Engineer: The target is a GyrI-like domain-containing protein from Demequina.

Target sequence: MQVQSRFVPQRDMAVIGREVLQPELEGFIRWAFTEIFDRLADAGYRTNGTTRDEPTYVIFHGPVTPDQSALVEVCVPFVGNVEDQGEITTKTEPEHHEAYLTVTKAGLDFPAILESYDAVAAWVNEHGEMLEELPSREVYVTEVPQAGPDDEVCDITFPYRPAD

Starting minibinder: RRRALRRQLFFIYVYKAYYIIEEAKGADLEELELLREELEELFEEMEEEFPDEAEEVERQIKKFTRAFNNIEDRKRQ

Predicted starting complex, target first:
């Protein structure tokens, strides 16, 4: 696939963040999405699962390995007013441009995923500047458990400022 | 300072080093020599790309070098 660019409008997101090690990662992400979706569904702000038109986000603030933990934020966009509750907080991400590469379910595995990150980062360095305030993210566009290995499931994404 | 930007690119290098260590666990001695060369090349790139993060880069290099040496020592007994 080729790296592409898009404009993203301002988004409000419900967020759960936690410092995790690699063995805890999958369980944390799955639990966090369930908690957020339950909260948003109860409030009537988001009742659909993950689609390309209504994506979900995972943001890594450092390497997550068997012996190095980092903050991981699980984020679900919504429309409406949601108050912080329990571990769920909210944030607003401003409008921005982002570069992305769509990967299949198989493409999420190591080491293939690293080539995707490299490709997007290289593209941004040629076409603009990465933003400090908006970290790279995995943007999920389908329900990964139900996907086949060749199904497109995620955009490896770097927010950036395009060059003039 | 652009620490947030550099930290995200830095993670890619850390993950690449971890992948090399994982491959080394199953490698024979011939493959192990190739993997050491790959790891050392990665370290040179890390030092070049992250001059403002030299302490953290050195810490990661020492960690992965020790891990690799332990694997190699076990295989060469």
């Amino acid at each position: 696939m080729q790296v592409q660019s898009r404009f993203v409008p301002q988004r409000d997101m419900a967020v759960i963040g936690r410092e995790v090690l690699q063995p805890e990662l999958e369980g944390f992400i799955r639990w966090a999405f369930t908690e957020i979706f339950d909260r948003l569904a109860d409030a009537g702000y988001r009742t659909n699962g993950t689609t390309r038109d209504e994506p979900t986000y995972v943001i890594f603030h450092g390497p997550v390995t068997p012996d190095q933990s980092a903050l991981v934020e699980v984020c679900v966009p919504f429309v409406g007013n949601v108050e912080d509750q329990g571990e769920i907080t909210t944030k607003t991400e401003p409008e921005h441009h982002e570069a992305y590469l769509t990967v299949t379910k198989a493409g999420l595995d190591f080491p293939a995923i690293l080539e995707s990150y490299d490709a997007v980062a290289a593209w941004v360095n040629e076409h603009g500047e990465m933003l400090e305030e908006l970290p790279s993210r995995e943007v999920y566009v389908t329900e990964v458990p139900q996907a086949g290995p060749d199904d497109e499931v995620c955009d490896i994404t770097f927010p950036y400022r395009p060059a003039d | 300072r652009r620490r947030a930007l550099r930290r995200q690119l830095f993670f890619i290098y850390v993950y690449k080093a971890y992948y090399i260590i994982e491959e080394a666990k199953g490698a024979d001695l011939e493959e192990l020599e190739l993997l050491r060369e790959e790891l050392e090349e990665l370290f040179e790139e890390m030092e070049e790309e992250f001059p403002d993060e030299a302490e953290e880069v050195e810490r990661q290099i020492k960690k992965f070098t020790r891990a690799f040496n332990n694997i190699e020592d076990r295989k060469r007994q």

Analyst: All structures and binding outcomes here are computer predictions, not measurements.

Engineer: What do the binder mutations p.Gln8Glu and p.Glu49Val do?

Analyst: They are predicted to stabilize the complex, so this design becomes the template, the base for further mutations. Binder Glu8 keeps glutamine's hydrogen bonds to the backbone and side chain of target Ser136, and trades packing against Pro135 for Met130 and Phe158. A carboxylate may accept those bonds better. Binder position 49 has no steady contact either way, but its effect isn't separated.

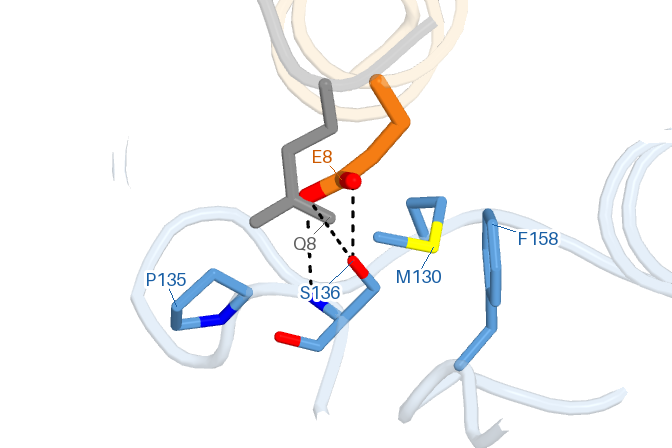
The p.Gln8Glu site, old side chain gray and new orange, with target Met130, Pro135, Ser136 and Phe158 in blue. Here and below, any dashes link polar atoms that lie close in one sampled model; the text counts only contacts that most of the models share.

Engineer: How about p.Lys16Tyr with p.Tyr19Val?

Analyst: That design comes out behind in the prediction, and the template stays. Binder position 16 exchanges a salt bridge with target Asp118 for packing against Phe110, Pro111 and Leu114. The smaller binder Val19 keeps target Phe110 but loses Pro111, and binder Ala4 and Glu8 leave target Met130. The new packing apparently doesn't repay these losses.

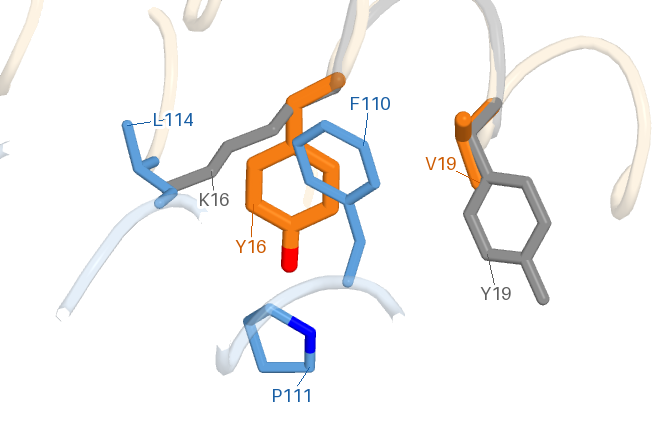
Mutations p.Lys16Tyr and p.Tyr19Val near target Phe110, Pro111 and Leu114, with the old binder laid onto the new pose.

Engineer: And p.Arg3Met with p.Glu8Lys?

Analyst: The pair is predicted to destabilize the complex and is dropped. No reliable pose emerges, so the new contacts are unknown. Binder Arg3 only grazes target Glu132 in the template, which makes the charge reversal facing target Ser136 the likelier cause: lysine's ammonium group cannot accept hydrogen bonds.

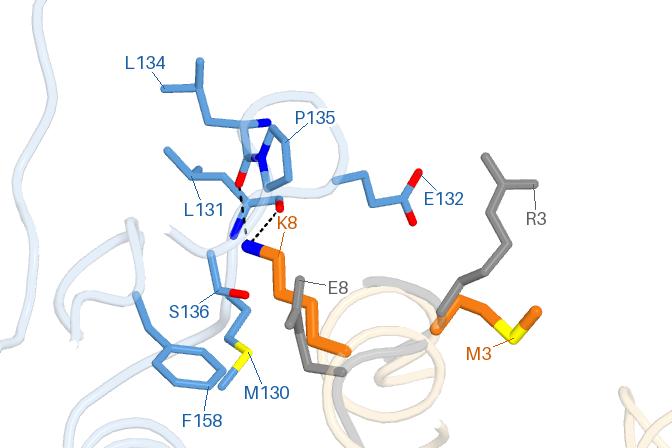
Mutations p.Glu8Lys and p.Arg3Met, with target residues including Met130, Glu132, Ser136 and Phe158.

Engineer: What happens with p.Phe11Lys, p.Tyr15Gln and p.Lys16Gln?

Analyst: Together they come out ahead in the prediction and enter the template. Binder Lys11 still lies against target Gly62 and Pro63, and adds hydrogen bonds to Ser136 and the Phe60 backbone, which a phenyl ring cannot make. Binder Gln15 retains only target Phe110 from tyrosine's contacts, while binder Gln16 swaps the salt bridge to target Asp118 for contact with Phe110, Pro111 and Leu114. No single mutation can take the credit.

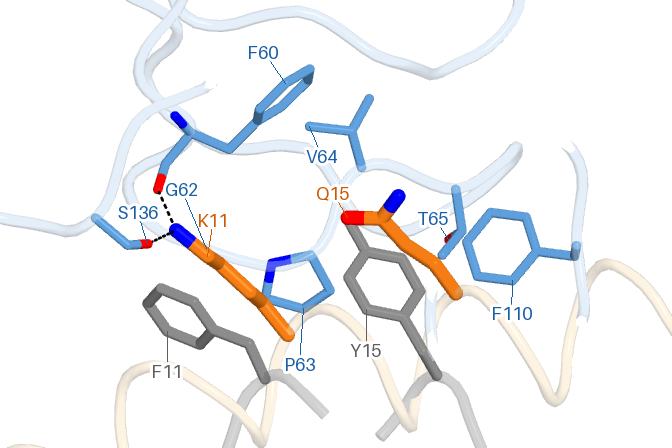
Mutations p.Tyr15Gln and p.Phe11Lys, with target residues including Phe60, Pro63, Phe110 and Ser136.

Engineer: What about p.Arg1Ile and p.Glu8Pro?

Analyst: They are predicted to destabilize the complex severely, and neither is kept. The binder can't be placed with confidence. Proline lacks the carboxylate that bonds to target Ser136 and tends to disrupt helices, so it is a stronger suspect than replacing binder Arg1, which only brushes the target.

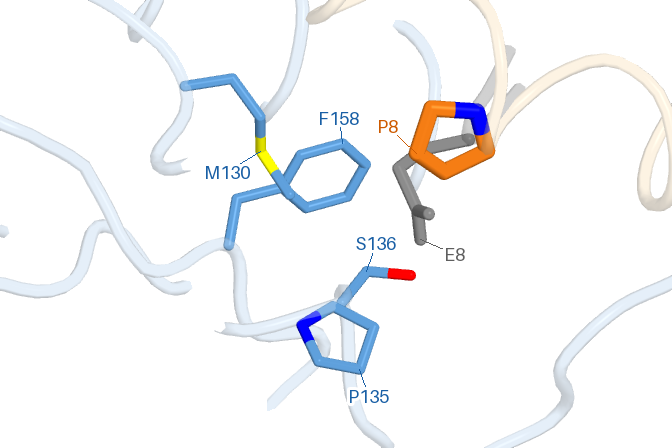
Mutation p.Glu8Pro, laid onto the earlier design's pose, beside target Met130, Pro135, Ser136 and Phe158.

Engineer: How do p.Arg1Leu and p.Glu38Gln fare?

Analyst: This design comes out far ahead in the prediction and is the new template. Binder Leu1 settles against Ala121 and Asn125 on a target helix, and binder Arg2 gains hydrogen bonds to target Asn125 and the Gly128 backbone. In the binder's second helix, Gln38 reaches target Phe110, where glutamate has no steady contact. Leucine may help seat the N-terminus, though either mutation could contribute.

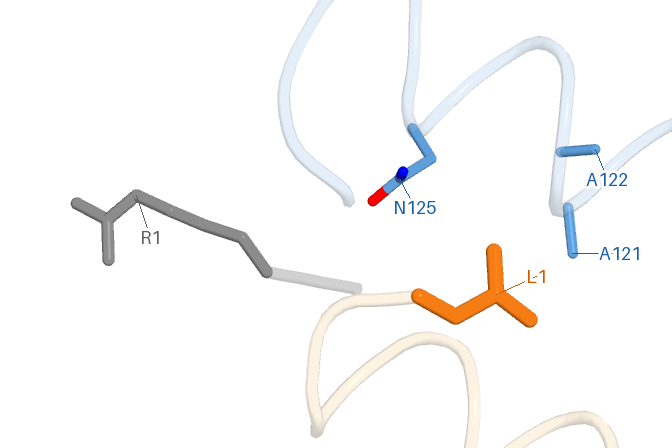
Mutation p.Arg1Leu beside target Ala121, Ala122 and Asn125, with the old binder laid onto the new pose.

Engineer: What follows from p.Leu5Met with p.Lys63Asn?

Analyst: The prediction puts it far behind, so the template holds. Binder Met5 keeps most of leucine's packing but loses target Asn125, and binder Arg2 loses hydrogen bonds to that same residue. Binder Asn63 also gives up lysine's salt bridge to target Asp67. Either a loosened N-terminus or the missing charge pair could be responsible.

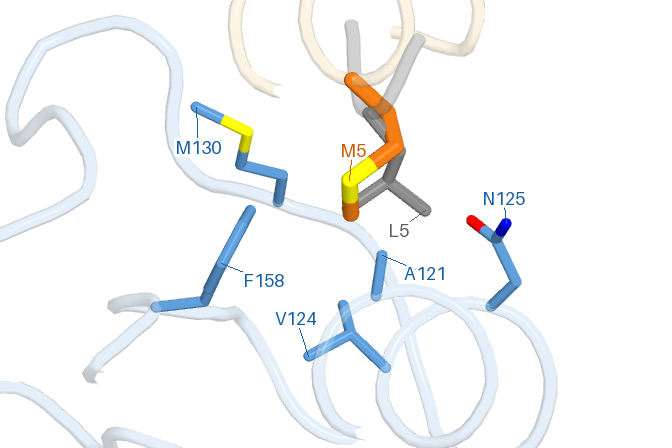
Mutation p.Leu5Met among target Ala121, Val124, Asn125, Met130 and Phe158.

Engineer: And p.Glu8Ile together with p.Tyr18Phe?

Analyst: These are predicted to destabilize the complex greatly and are discarded. There is no dependable pose to inspect. Isoleucine's side chain cannot hydrogen-bond to target Ser136, a plausible cost, but binder position 18 also loses its hydroxyl near target Thr65 and Pro66.

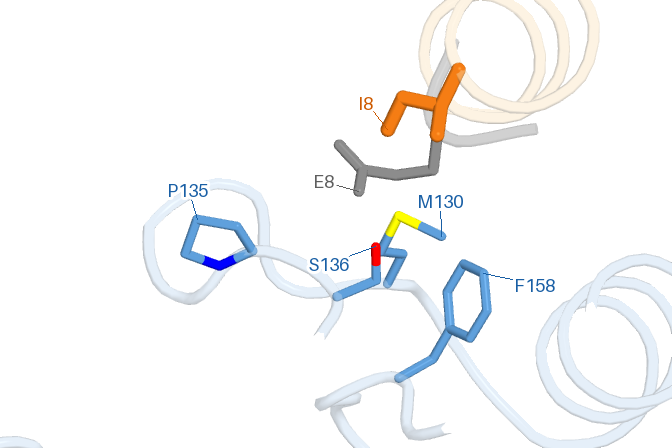
Mutation p.Glu8Ile with target Met130, Pro135, Ser136 and Phe158.

Engineer: What does p.Glu45Met do alone?

Analyst: It is predicted to stabilize the complex and joins the template. Glutamate at this site on the binder's second helix hardly reaches target Leu114, whereas methionine packs against both Leu114 and Phe110. A flexible nonpolar chain probably suits that hydrophobic patch better than a charge. The gain comes even though binder Lys63 loses its salt bridge to target Asp67, suggesting that pair is dispensable.

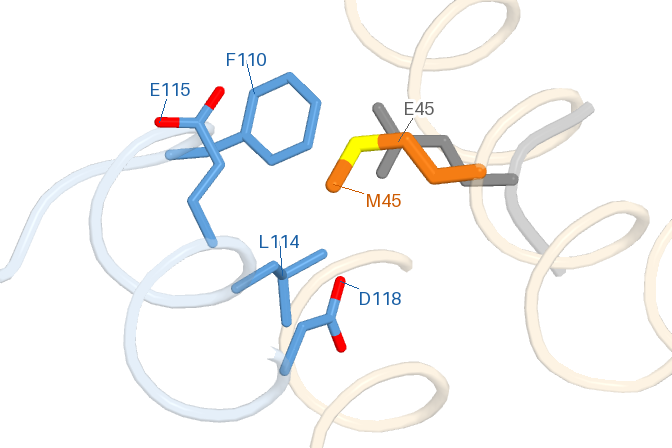
Mutation p.Glu45Met beside target Phe110, Leu114, Glu115 and Asp118.

Engineer: How about p.Leu34Ile and p.Glu37Lys?

Analyst: The design comes out about level in the prediction, leaving the template unchanged. Neither position on the binder's second helix makes lasting contact with the target before or after, which fits the result.

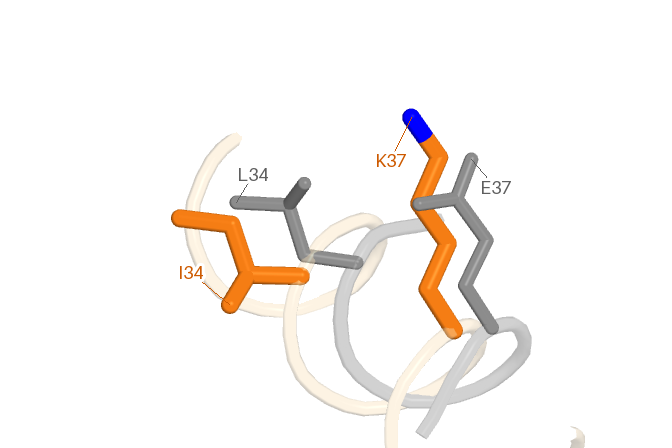
Mutations p.Leu34Ile and p.Glu37Lys, with no target residue near enough to draw.

Engineer: What about p.Leu1Tyr, p.Ile12Leu and p.Tyr19Phe?

Analyst: They come out far behind in the prediction and aren't carried forward. Binder Tyr1 adds packing against target Ala121 and Ala122 and a hydrogen bond to the Asp118 backbone. Binder Leu12 keeps target Tyr117, and binder Phe19 adds target Leu25. However, binder Arg2 loses part of its hold on target Asn125, and binder Lys11 stops packing against target Phe60. Those losses may outweigh the additions.

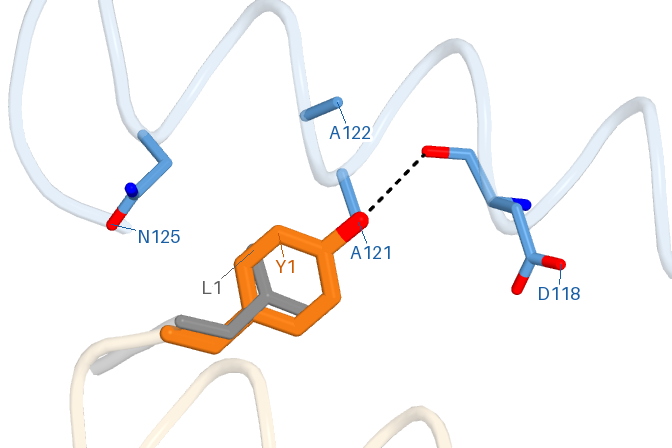
Mutation p.Leu1Tyr with target Asp118, Ala121, Ala122 and Asn125.

Engineer: Where do p.Arg2Tyr and p.Gln38Ser land?

Analyst: Far behind in the prediction, so the template stands. Binder Arg2 hydrogen-bonds to target Asn125 and Gly128 and rests against Glu129, while tyrosine merely skims Asn125. Binder Ser38 still touches target Phe110. That points toward position 2, where arginine's guanidinium seems well suited to the backbone carbonyls at the end of the target helix.

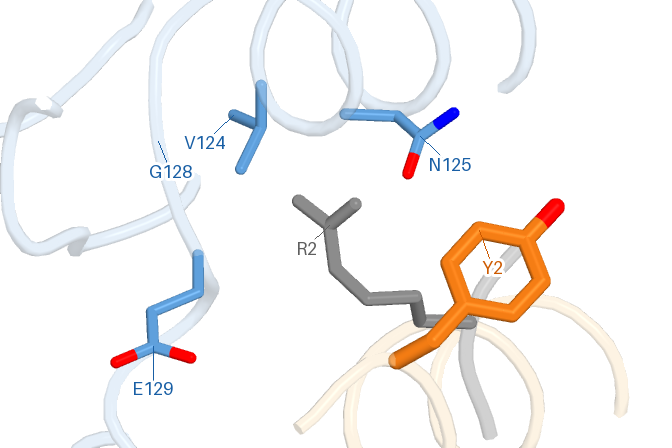
Mutation p.Arg2Tyr near target Val124, Asn125, Gly128 and Glu129.

Engineer: And p.Tyr13Trp by itself?

Analyst: It is predicted to destabilize the complex strongly, so tyrosine stays. Both rings pack against target Leu114 and Asp118, but only tyrosine hydrogen-bonds to Asp118. Binder Ala4 also loses target Met130. The hydroxyl probably matters, and the larger ring may disturb how the helix sits.

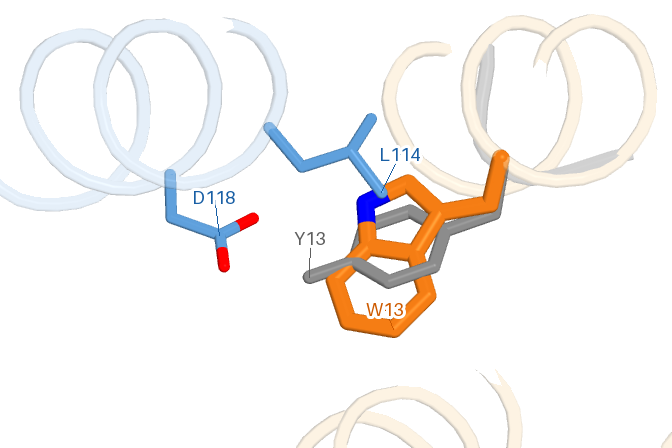
Mutation p.Tyr13Trp against target Leu114 and Asp118.

Engineer: What does p.Leu5Val do?

Analyst: Predicted stability is essentially unchanged, and the template keeps leucine. Binder Val5 retains target Ala121 and Met130 but no longer reaches Val124, Asn125 or Phe158, while binder Gln16 gains target Phe110. A smaller hydrophobic side chain appears sufficient here.

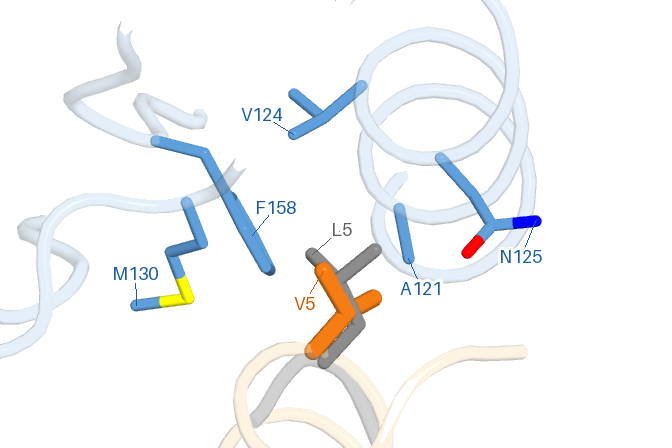
Mutation p.Leu5Val among target Ala121, Val124, Asn125, Met130 and Phe158.

Engineer: How does p.Gln15Tyr fare with p.Gln16Glu?

Analyst: The pair is predicted to destabilize the complex sharply and is dropped. Binder Tyr15 keeps the hydrogen bond to the target Val64 backbone that Gln15 makes in the current template, but binder Glu16 puts a negative charge near target Asp118. The pose shifts, and binder Leu1 and Arg2 lose contacts with target Asn125. Charge repulsion is a plausible cause, though tyrosine's bulk may contribute.

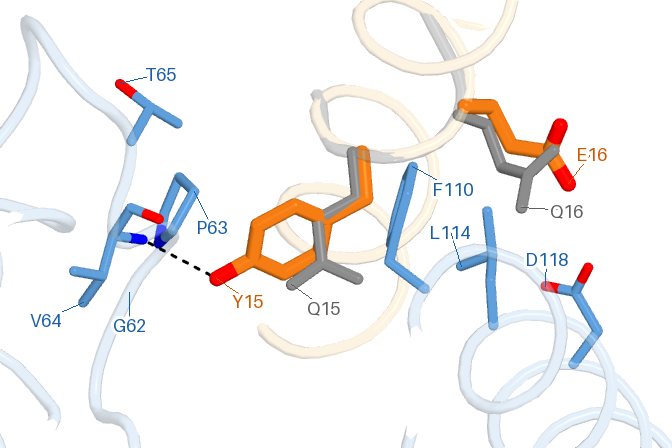
Mutations p.Gln15Tyr and p.Gln16Glu near target Pro63, Val64, Leu114 and Asp118, with the old binder laid onto the new pose.

Engineer: What about p.Glu8Asn?

Analyst: It comes out behind in the prediction, and glutamate remains. Binder Asn8 still packs against target Met130 and Phe158 and bonds to the Ser136 side chain, but the bond to that residue's backbone disappears. The shorter, neutral side chain seems less able to engage both parts of the serine.

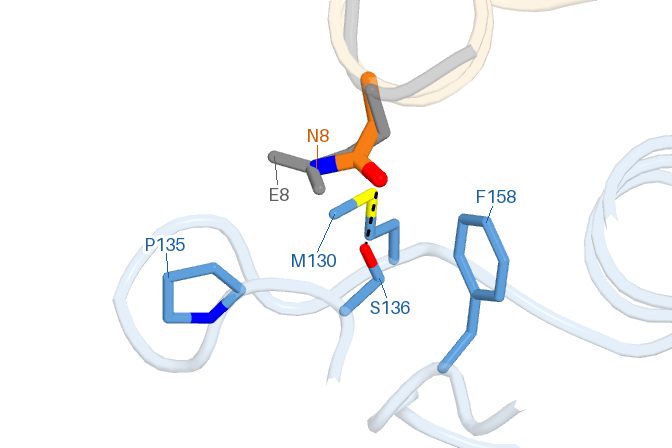
Mutation p.Glu8Asn beside target Met130, Pro135, Ser136 and Phe158.

Engineer: And p.Glu8Tyr with p.Lys11His?

Analyst: That design is predicted to destabilize the complex greatly and is set aside. Binder Tyr8 bonds to the target Ser136 side chain and reaches Tyr117, but loses Met130 and the Ser136 backbone bond. Binder His11 keeps only target Pro63, giving up Gly62 and the Phe60 backbone bond. Losing these backbone anchors may explain the result, though the two mutations aren't separated.

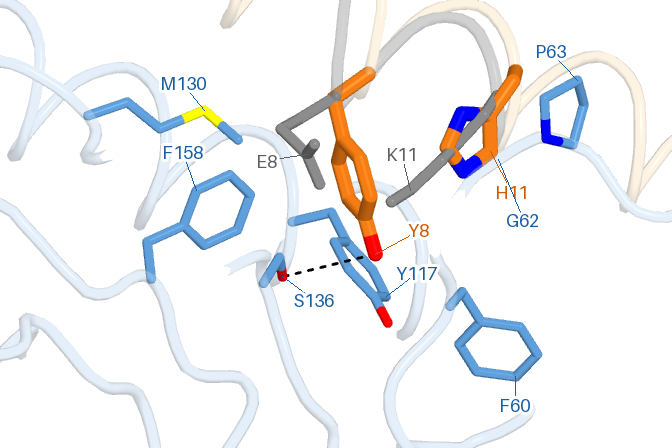
Mutations p.Glu8Tyr and p.Lys11His, with target residues including Phe60, Pro63, Tyr117 and Ser136.

Engineer: What happens with p.Leu1Arg and p.Val49Ile?

Analyst: They come out behind in the prediction, and neither is adopted. Binder Ile49 gains contact with target Asp118, but binder Arg1 lies against target Glu129 instead of Asn125, and binder Arg2 loses hydrogen bonds and packing with target Asn125. This mirrors the earlier design with p.Arg1Leu and supports the idea that leucine helps position its neighbor.

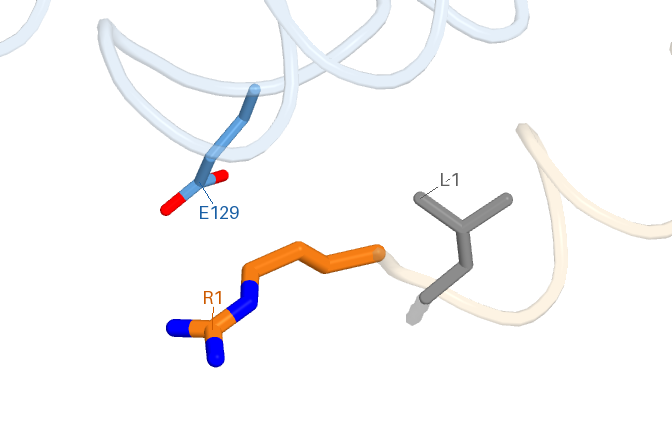
Mutation p.Leu1Arg beside target Glu129, with the old binder laid onto the new pose.

Engineer: Which design is best overall?

Analyst: The template carrying p.Arg1Leu, p.Gln8Glu, p.Phe11Lys, p.Tyr15Gln, p.Lys16Gln, p.Glu38Gln, p.Glu45Met and p.Glu49Val. It comes out far ahead of the start in the prediction, with a confidently modelled interface.

Final sequence: LRRALRRELFKIYVQQAYYIIEEAKGADLEELELLREQLEELFEMMEEVFPDEAEEVERQIKKFTRAFNNIEDRKRQ

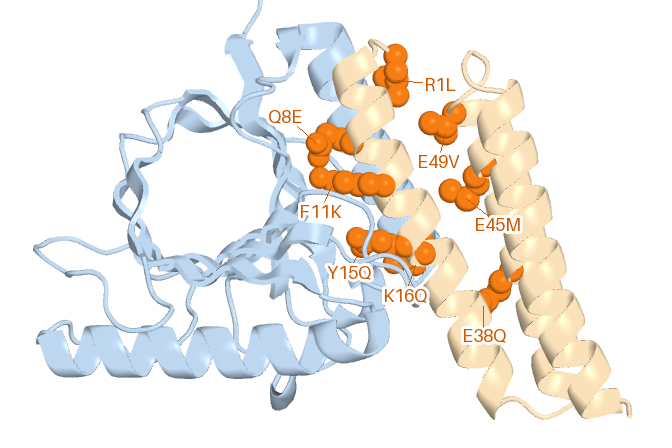
The whole final complex, target pale blue and binder pale orange, with side chains that differ from the start as orange spheres.

Engineer: So what does this target want from a binder?

Analyst: The predictions favor hydrogen-bonding anchors along the binder's N-terminus and first helix: arginine at 2 for target Asn125 and Gly128, glutamate at 8 for target Ser136, lysine at 11 for the target Phe60 backbone, and tyrosine at 13 for target Asp118. They also favor nonpolar packing: leucine at 1 against target Asn125, leucine or valine at 5 against target Ala121 and Met130, and methionine at 45 against target Phe110 and Leu114. Neutral glutamines fit at binder positions 15 and 16. Single mutations support the choices at 5, 8, 13 and 45, while the rest are inferred from combinations.

The predictions argue against tryptophan at binder position 13 and asparagine at 8 and, less directly, against other replacements of binder Glu8 or a negative charge near target Asp118. Changes that loosen binder Arg2 from target Asn125 repeatedly come out behind, even when they add contacts elsewhere.